Client: We are looking at a nanobody against polynucleotide kinase/phosphatase, an enzyme that repairs DNA ends; the sequence shown may be only one of its domains.

Target sequence: MSKILFLDLDGTVRKSKSGATFINDPYDQELIVGVEDAIARYHDYKIIGVTNQGGIIAGYKSLENCFEEQRQTLKLLPQMSLLLFCTDNGNTMFRLSQQGLKMHGMPIMTNRSNHFGNFRKPNPGMIVFGLLYSREKLEEVLMVGDRTEDQQAANNANIPFMWAEEWRNGK

Starting binder: QVQLQESGGGLVQPGGSLRLSCAASGTTYGIKFMGWYRQAPGKERELVASIIGDYLIQYAESVEGRFTISRDNVKNTLYLQMNSLKPEDTAMYYCRDRRRRSWGQGTQVTVSS

The predicted pose of the binder on its target:
Amino acid sequence: MSKILFLDLDGTVRKSKSGATFINDPYDQELIVGVEDAIARYHDYKIIGVTNQGGIIAGYKSLENCFEEQRQTLKLLPQMSLLLFCTDNGNTMFRLSQQGLKMHGMPIMTNRSNHFGNFRKPNPGMIVFGLLYSREKLEEVLMVGDRTEDQQAANNANIPFMWAEEWRNGK
Amino acid sequence: QVQLQESGGGLVQPGGSLRLSCAASGTTYGIKFMGWYRQAPGKERELVASIIGDYLIQYAESVEGRFTISRDNVKNTLYLQMNSLKPEDTAMYYCRDRRRRSWGQGTQVTVSS
Repeated sequence: MSKILFLDLDGTVRKSKSGATFINDPYDQELIVGVEDAIARYHDYKIIGVTNQGGIIAGYKSLENCFEEQRQTLKLLPQMSLLLFCTDNGNTMFRLSQQGLKMHGMPIMTNRSNHFGNFRKPNPGMIVFGLLYSREKLEEVLMVGDRTEDQQAANNANIPFMWAEEWRNGK
Repeated sequence: QVQLQESGGGLVQPGGSLRLSCAASGTTYGIKFMGWYRQAPGKERELVASIIGDYLIQYAESVEGRFTISRDNVKNTLYLQMNSLKPEDTAMYYCRDRRRRSWGQGTQVTVSS
């Protein structure tokens, strides 16, 4: 049996050190106040990051910088066992862990239904992947995020959602 | 607030079958994250079967291959088909809405020669 906490990244667990709206330099990131305490309250949860990385398609960020940015996030949050991110319109997802980086295409979205959509939030594909990848029987689950697409992704995956501000403040 | 009402329990011989139902009311958009639990005398309540949306179904090892969870979204009703019943399946069976963390009242299943 497993407990799983899905966390959005930007505006939920991390922000730029410089005050920039977006993290473009992989090292220009820090944890938001309250995140360390919130992680401690969820110490018995497997923690999985889920983030849209749309800057790559838009040409604002190289793929290499995106990978390094996510590696730096895992250094800041060693409790995060898995980080899932989508770099395109939803056909491709990357999975990053202590074991390295792996790419996945759409064929992993499957079984009984086609309604769960692609990897890019508000579609539930990254969340569904995280649940199926665990292979453990699910005891508890929560998605935390700061944007409407995070809430919609959780709703489309049929799991509970909490706003990041509430989560950081001890909910 | 969701209300859950289980039915379909009873007394059955080993090798027999029962179909449990859980009717849900007071919910918007249905019953998408649901589970069947059971509690035998002197034991903790355990998850027997779980369904999340249309993409994830899970069973306790002790019932895999014998029990089938399903859902009718039109009737807002969760089902548990229990085949090849054994004495160790004797328990109070509970339906749970796992998203809202609500419990039903339970229905007794007794498997006895």

How does the starting design sit?

Consultant: Residues are counted straight along each chain, not by an antibody scheme. Binder Tyr55 packs into a pocket of target residues Phe116, Val128, Leu131 and Ala157, and its side chain hydrogen-bonds to the backbone of Ala157. Binder Phe33 lies on target Val141 and Pro160, while Lys32 packs on Asn158. Binder Gln58 and Arg98 reach the backbone of the target's 136–139 loop, and Arg99 hydrogen-bonds to Asn155. All of this, structures and outcomes alike, is computed rather than measured, so experiments could disagree. A candidate becomes the best design so far only if it is predicted to beat the previous one.

Client: Start with Asp54Tyr. Binder Asp54, in CDR2, only grazes target Arg112. Would the change be a gain or a loss for binding?

Consultant: A loss, and a large one, by prediction. The model no longer settles on a dependable pose, so there are no new contacts to read. Perhaps a bulky, uncharged ring is a poor substitute for a small acid near an arginine.

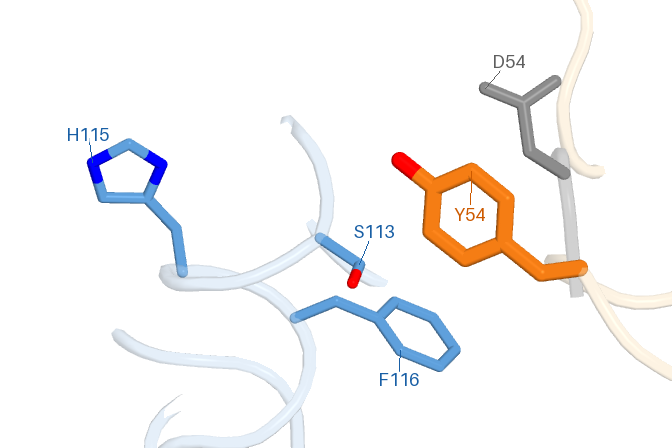
Asp54Tyr, with the old side chain gray, the new one orange, and target Ser113, His115 and Phe116 blue. Throughout, dashed lines are the polar contacts of just the one model drawn; the discussion ignores those that don't recur across predictions.

Client: Next, Arg98Tyr. Binder Arg98, in CDR3, hydrogen-bonds to the backbone of target Leu138 and Glu139. Does the variant hold on more tightly?

Consultant: Seemingly not; its predicted grip loosens badly. The placement becomes unreliable, and the starting design remains the best so far. An aromatic ring may suit this spot poorly.

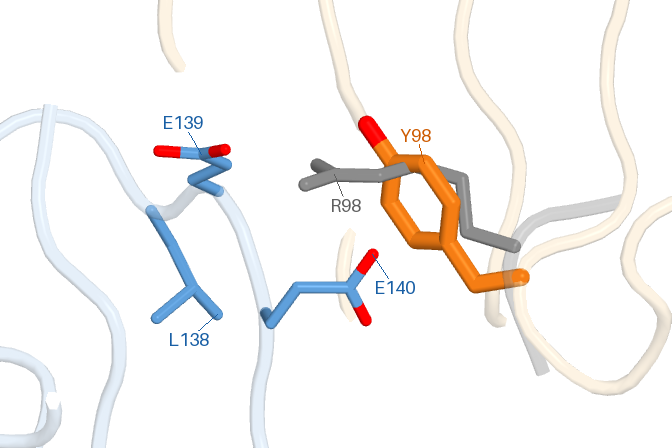
Arg98Tyr laid onto the earlier design's pose, near target Leu138, Glu139 and Glu140.

Client: Give a verdict on three changes together: Phe33Asn, Ile52Arg and Asp54Leu. Phe33 packs on target Val141 and Pro160; Ile52 lightly touches Leu138, Ala157 and Asn158; Asp54 grazes Arg112.

Consultant: Much looser, according to the model, with no trustworthy arrangement left. Asn33 would put a polar group where a greasy ring had packed, which may contribute, but the trio can't be untangled.

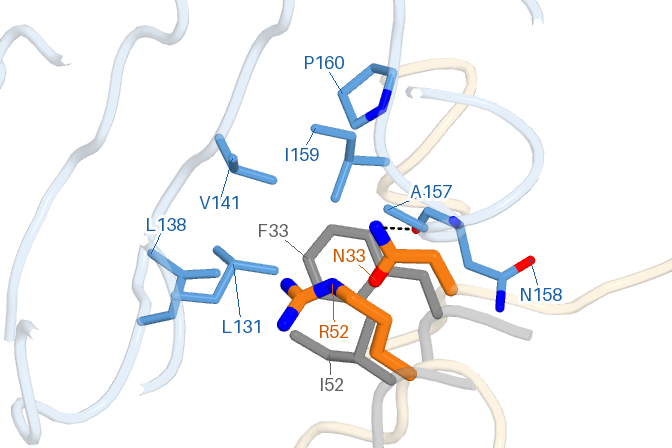
Phe33Asn and Ile52Arg, near target Leu131, Val141, Asn158 and Pro160.

Client: Suppose Phe33Tyr, Ile52Leu and Arg98Leu were introduced, again altering the ring on Val141 and Pro160, the light contact at 52 and the hydrogen bonds from Arg98. What would happen?

Consultant: Binding would probably weaken a great deal, on the prediction. The pose is lost, so the contacts can't say which change matters. Two of the three are mild swaps, and Arg98Leu is the sharpest chemical shift, from charged to greasy.

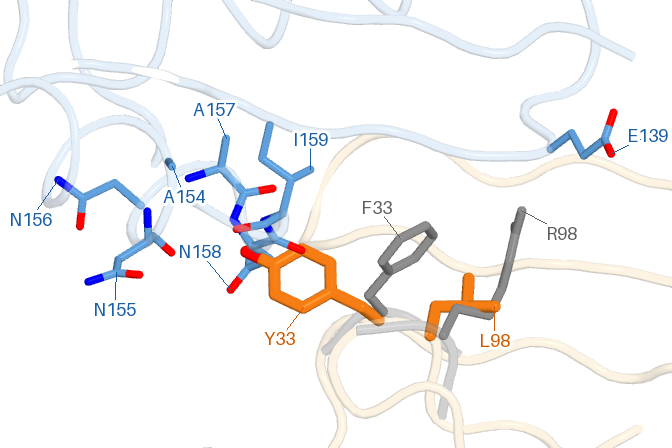
Phe33Tyr and Arg98Leu laid onto the earlier design's pose, near target Glu139, Asn155, Asn158 and Ile159.

Client: Quick sanity check on Phe33Leu, Gly53Ser and Tyr55His: gain, loss, or wash? Phe33 and Tyr55 have the packing you described, and Gly53 just brushes target Asn158.

Consultant: Loss, predicted to be large. No believable pose survives. Histidine is smaller and more polar than tyrosine, so it may fill the greasy pocket less well, though the other two changes share the blame.

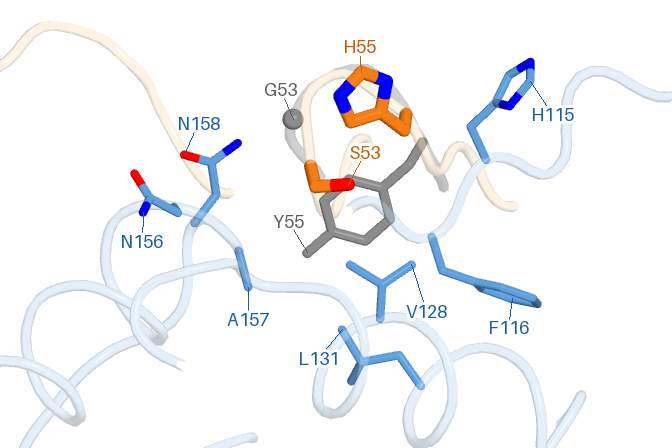
Tyr55His and Gly53Ser, near target Phe116, Val128, Leu131 and Asn158.

Client: Now Ile31Leu with Lys32Thr, both in CDR1. Ile31 has no steady contact, and Lys32 packs on target Asn158. Gain or loss?

Consultant: A gain, by prediction, and both changes are carried forward. Thr32 still packs on Asn158, and the backbone of binder Tyr59 picks up a hydrogen bond to target Lys137. A small, uncharged polar side chain may suit Asn158, but the two changes were not separated.

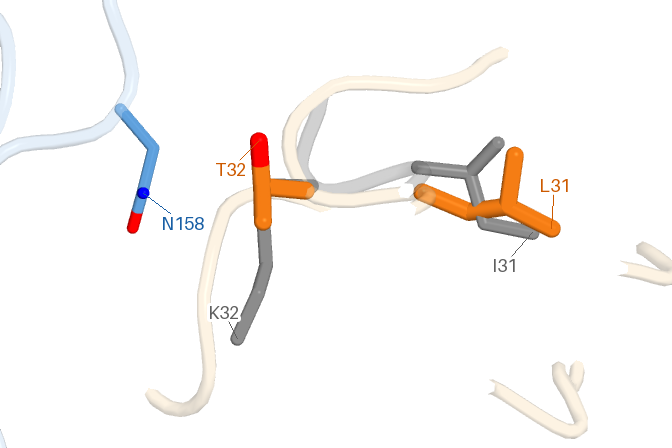
Lys32Thr and Ile31Leu, near target Asn158.

Client: On that design, consider Asp54Arg, Tyr55Phe and Arg99Leu. Asp54 now packs on target His115. Tyr55 packs on His115, Val128, Leu131 and Ala157 and hydrogen-bonds to the backbone of Ala157. Arg99 packs on and hydrogen-bonds to Asn155. Does this hold more tightly?

Consultant: Seemingly not; the modelled grip loosens heavily, and the pose can't be trusted. Phe55 lacks tyrosine's hydroxyl and Leu99 can't hydrogen-bond through its side chain, so lost polar contacts are a plausible cause.

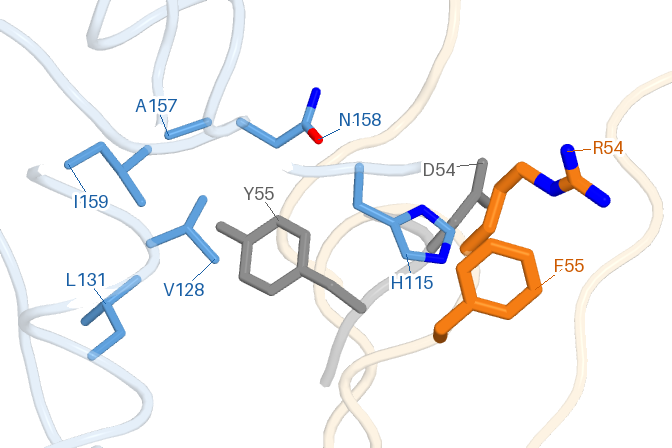
Tyr55Phe and Asp54Arg laid onto the earlier design's pose, near target His115, Val128, Leu131 and Ala157.

Client: A verdict on Phe33Tyr with Tyr59Glu? Phe33 packs on target Val141, Asn158 and Pro160, and the backbone of Tyr59 hydrogen-bonds to Lys137.

Consultant: Looser, the model expects, though not drastically. Tyr33 keeps Val141 and Pro160 but gives up Asn158, which binder Ile52 now covers. The backbone bond from position 59 remains. So little is rearranged that the contacts hardly explain the drop.

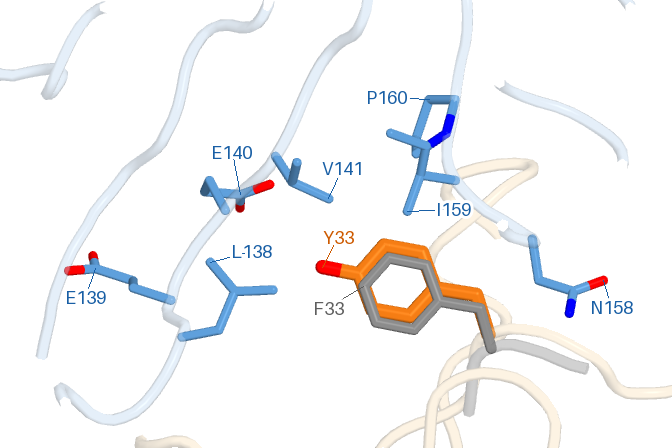
Phe33Tyr, near target Val141, Asn158, Ile159 and Pro160.

Client: So Phe33 and Tyr59 stay. Suppose Phe33Leu and Arg98Phe were introduced, changing that same ring and the arginine bonded to the backbone of Leu138 and Glu139?

Consultant: Binding would probably weaken severely, by prediction, with no firm pose. Leu33 is greasy but has no flat ring to lay on the target, which may hurt; Phe98 could be equally at fault.

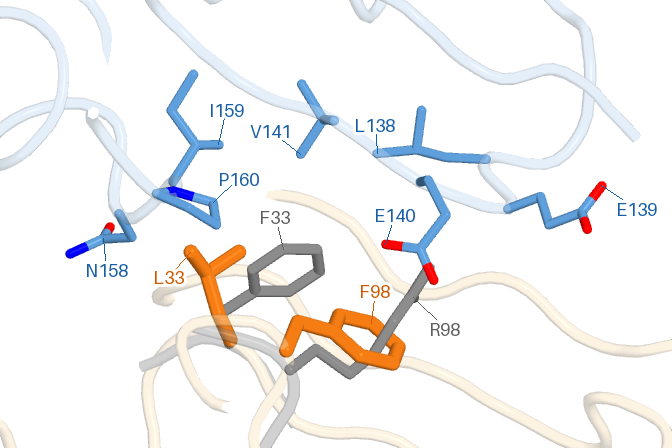
Phe33Leu and Arg98Phe laid onto the earlier design's pose, near target Leu138, Glu139, Val141 and Pro160.

Client: Sanity check on Phe33Tyr, Tyr59Glu and Arg98Met together. The old contacts at all three positions are as before.

Consultant: Gain, on the prediction, and all three are carried forward. Tyr33 packs on target Val141, Ile159 and Pro160. Met98 merely skims Glu139 and Pro160, and Glu59 lightly touches Lys137 without the backbone bond. Gln58 loses its bond to the backbone of Glu136, and Arg99 its packing on Asn155. Since the first two changes alone were predicted worse, Met98 makes the difference in their company. Why is unclear, because the visible contacts shrink.

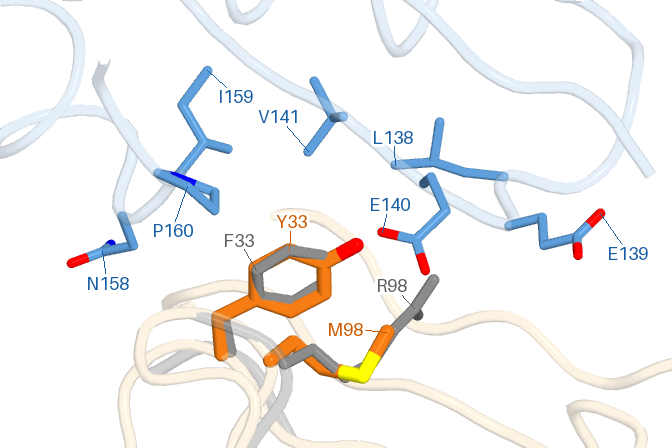
Phe33Tyr and Arg98Met, near target Glu139, Val141, Ile159 and Pro160.

Client: Would Ile52Tyr with Gly53Asp be a gain or a loss? Ile52 packs on target Asn158, and Gly53 brushes the same residue.

Consultant: A loss, computed to be large, and the pose dissolves. Both new side chains are bigger than the old ones, so crowding around Asn158 is a reasonable guess, without saying which matters more.

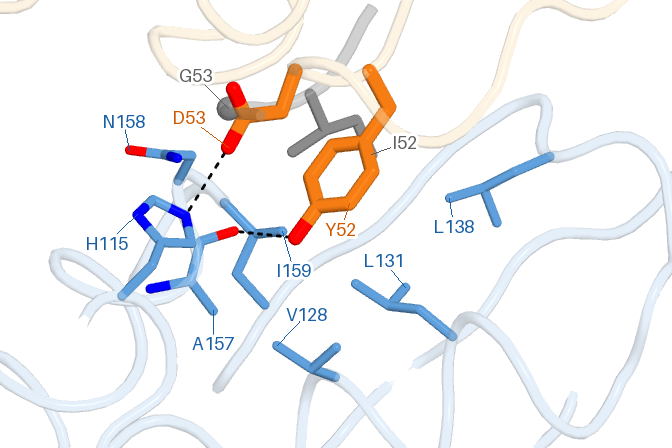
Ile52Tyr and Gly53Asp, near target Leu131, Ala157, Asn158 and Ile159.

Client: Take Tyr33Val alone. Tyr33 packs on target Val141, Ile159 and Pro160. Does the variant hold more tightly?

Consultant: Seemingly not; its predicted grip loosens sharply, and no reliable pose remains. With nothing else altered, the loss belongs to this change. Valine is greasy but small and ringless, so it probably covers too little of that surface.

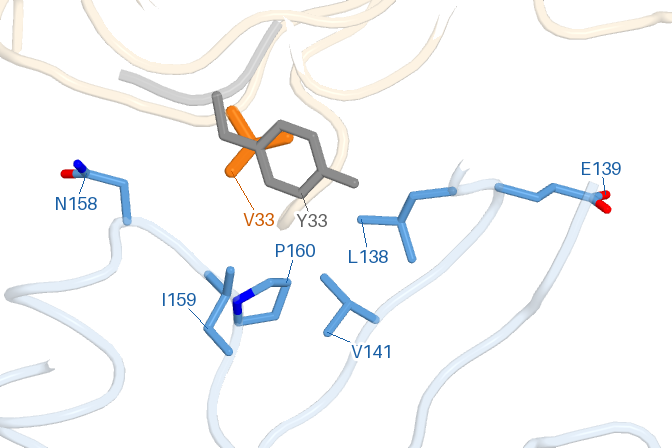
Tyr33Val laid onto the earlier design's pose, near target Val141, Ile159 and Pro160.

Client: Verdict on Ser50Asp and Arg96Tyr? Ser50 has no steady contact, while Arg96 forms a salt bridge with target Glu140.

Consultant: Much looser, by prediction, with the placement gone. Tyrosine has no positive charge to pair with Glu140, which likely matters, though Ser50Asp may add to the damage.

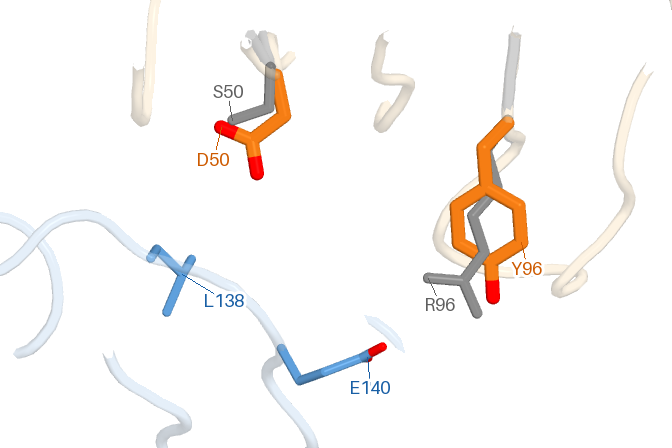
Arg96Tyr and Ser50Asp laid onto the earlier design's pose, near target Leu138 and Glu140.

Client: Suppose Arg99Ala were introduced. Arg99 hydrogen-bonds to target Asn155 and packs on Asn158.

Consultant: Binding would probably weaken greatly, the model suggests, and the pose fails. This is a single change, so the arginine itself matters. Alanine's short side chain can neither hydrogen-bond nor cover as much.

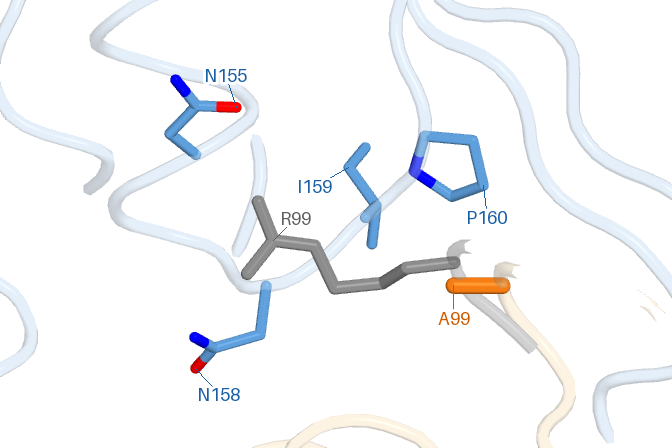
Arg99Ala, near target Asn155, Asn158, Ile159 and Pro160.

Client: Sanity check on Thr32Asn, Tyr33Ala and Ile52Lys. Thr32 and Ile52 pack on target Asn158, and Tyr33 on Val141, Ile159 and Pro160.

Consultant: Loss, again a large one in the predictions, with no usable pose. Alanine removes the ring at 33, a likely contributor, but the other changes can't be cleared.

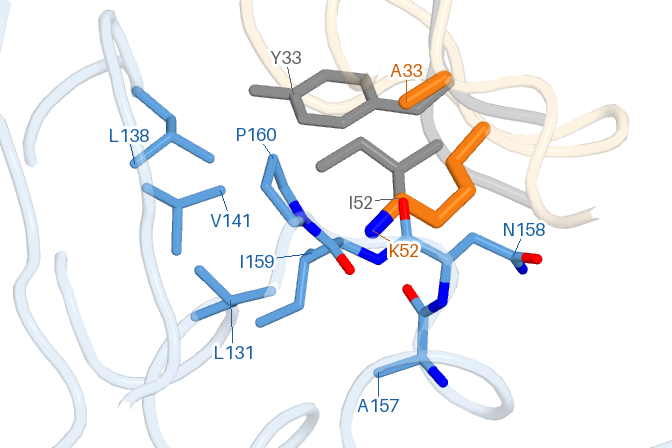
Tyr33Ala and Ile52Lys laid onto the earlier design's pose, near target Val141, Asn158, Ile159 and Pro160.

Client: Thr32Ile with Met98Leu: gain or loss? Thr32 packs on target Asn158, and Met98 skims Glu139 and Pro160.

Consultant: A loss, predicted to be large, with the binding mode no longer defined. Isoleucine can't offer Asn158 a polar partner, which may count against it. Met98Leu looks mild, yet it isn't exonerated.

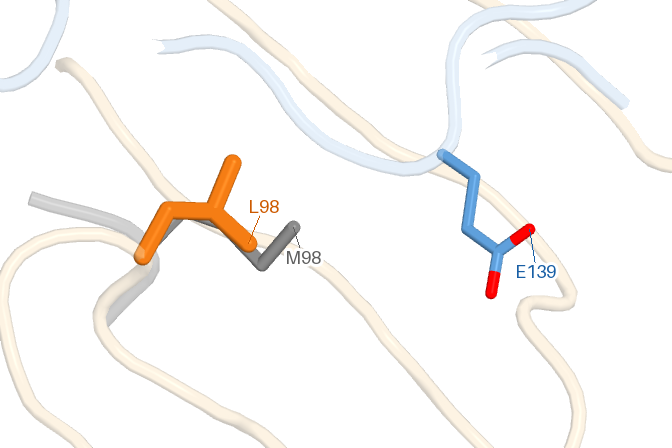
Met98Leu laid onto the earlier design's pose, near target Glu139.

Client: Next is Gly53Ala alone, where glycine just brushes target Asn158. Does it hold more tightly?

Consultant: Seemingly yes, by prediction, and Ala53 is carried forward. It still only brushes Asn158, but Thr32 now hydrogen-bonds to that residue and Leu56 packs on target Leu138. The benefit may be indirect: alanine is less flexible than glycine and could steady the loop.

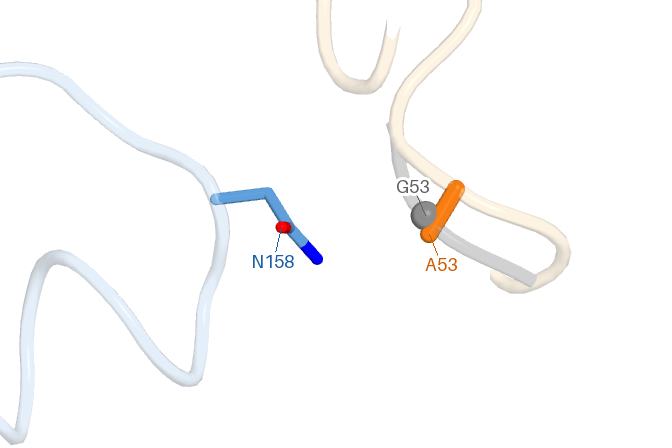
Gly53Ala, near target Asn158.

Client: Verdict on Asp54Tyr, Leu56Ala and Gln58Met? Asp54 has no steady contact here, Leu56 packs on target Leu138, and Gln58 packs on Lys137 and hydrogen-bonds to the backbone of Leu138.

Consultant: Far looser, on the prediction, and no dependable pose is left. Ala56 offers less greasy surface and Met58 can't replace the amide's hydrogen bond, so either could contribute alongside Tyr54.

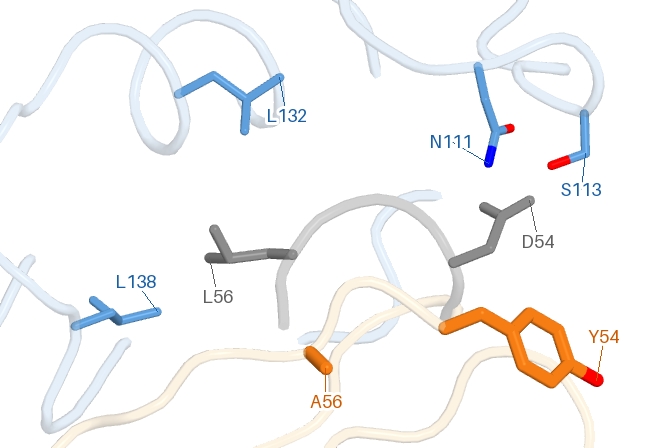
Asp54Tyr and Leu56Ala laid onto the earlier design's pose, near target Ser113, Leu132 and Leu138.

Client: Which design finishes as the best overall?

Consultant: The one with Ile31Leu, Lys32Thr, Phe33Tyr, Gly53Ala, Tyr59Glu and Arg98Met. It is predicted to be far better than the start, with a confidently modelled interface.

Final binder: QVQLQESGGGLVQPGGSLRLSCAASGTTYGLTYMGWYRQAPGKERELVASIIADYLIQEAESVEGRFTISRDNVKNTLYLQMNSLKPEDTAMYYCRDMRRRSWGQGTQVTVSS

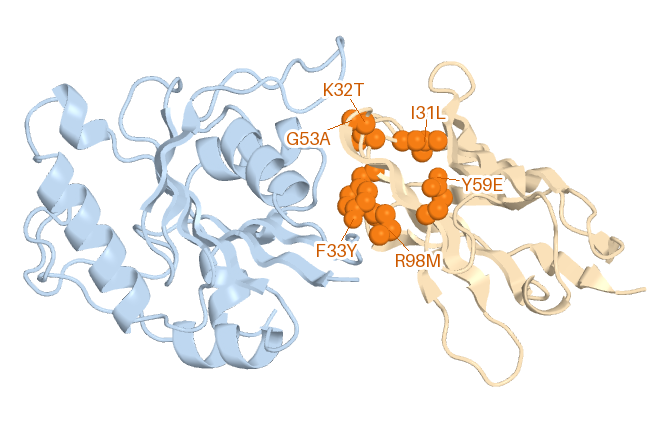
The whole final complex, target pale blue and binder pale orange, with side chains that differ from the start as orange spheres.

Client: What does this target want from a binder?

Consultant: The predictions favor an aromatic side chain at binder position 33, against target Val141, Ile159 and Pro160. Phe and Tyr both serve, Val alone fails, and Asn, Leu and Ala fail in company. They favor keeping Tyr55 in its greasy pocket, since His and Phe appear only in losing combinations. Arg99 is the clearest polar anchor, at Asn155 and Asn158. Arg96, facing Glu140, also seems worth keeping, though its replacement was never tested alone.

Around Asn158, they favor a small polar Thr32 and a compact Ala53, with Ile52 left alone; every replacement at 52 lost, always alongside other changes. Leu56 and Gln58 suit Leu138 and Lys137, on similarly shared evidence. Position 98 depends on context: Arg works in the start and Met works beside Tyr33 and Glu59, whereas Tyr alone fails and Phe and Leu fail in combinations. Glu59 has no proven merit of its own. What to avoid is a bulky Tyr at 54, shrinking the ring at 33, or trading away Arg99.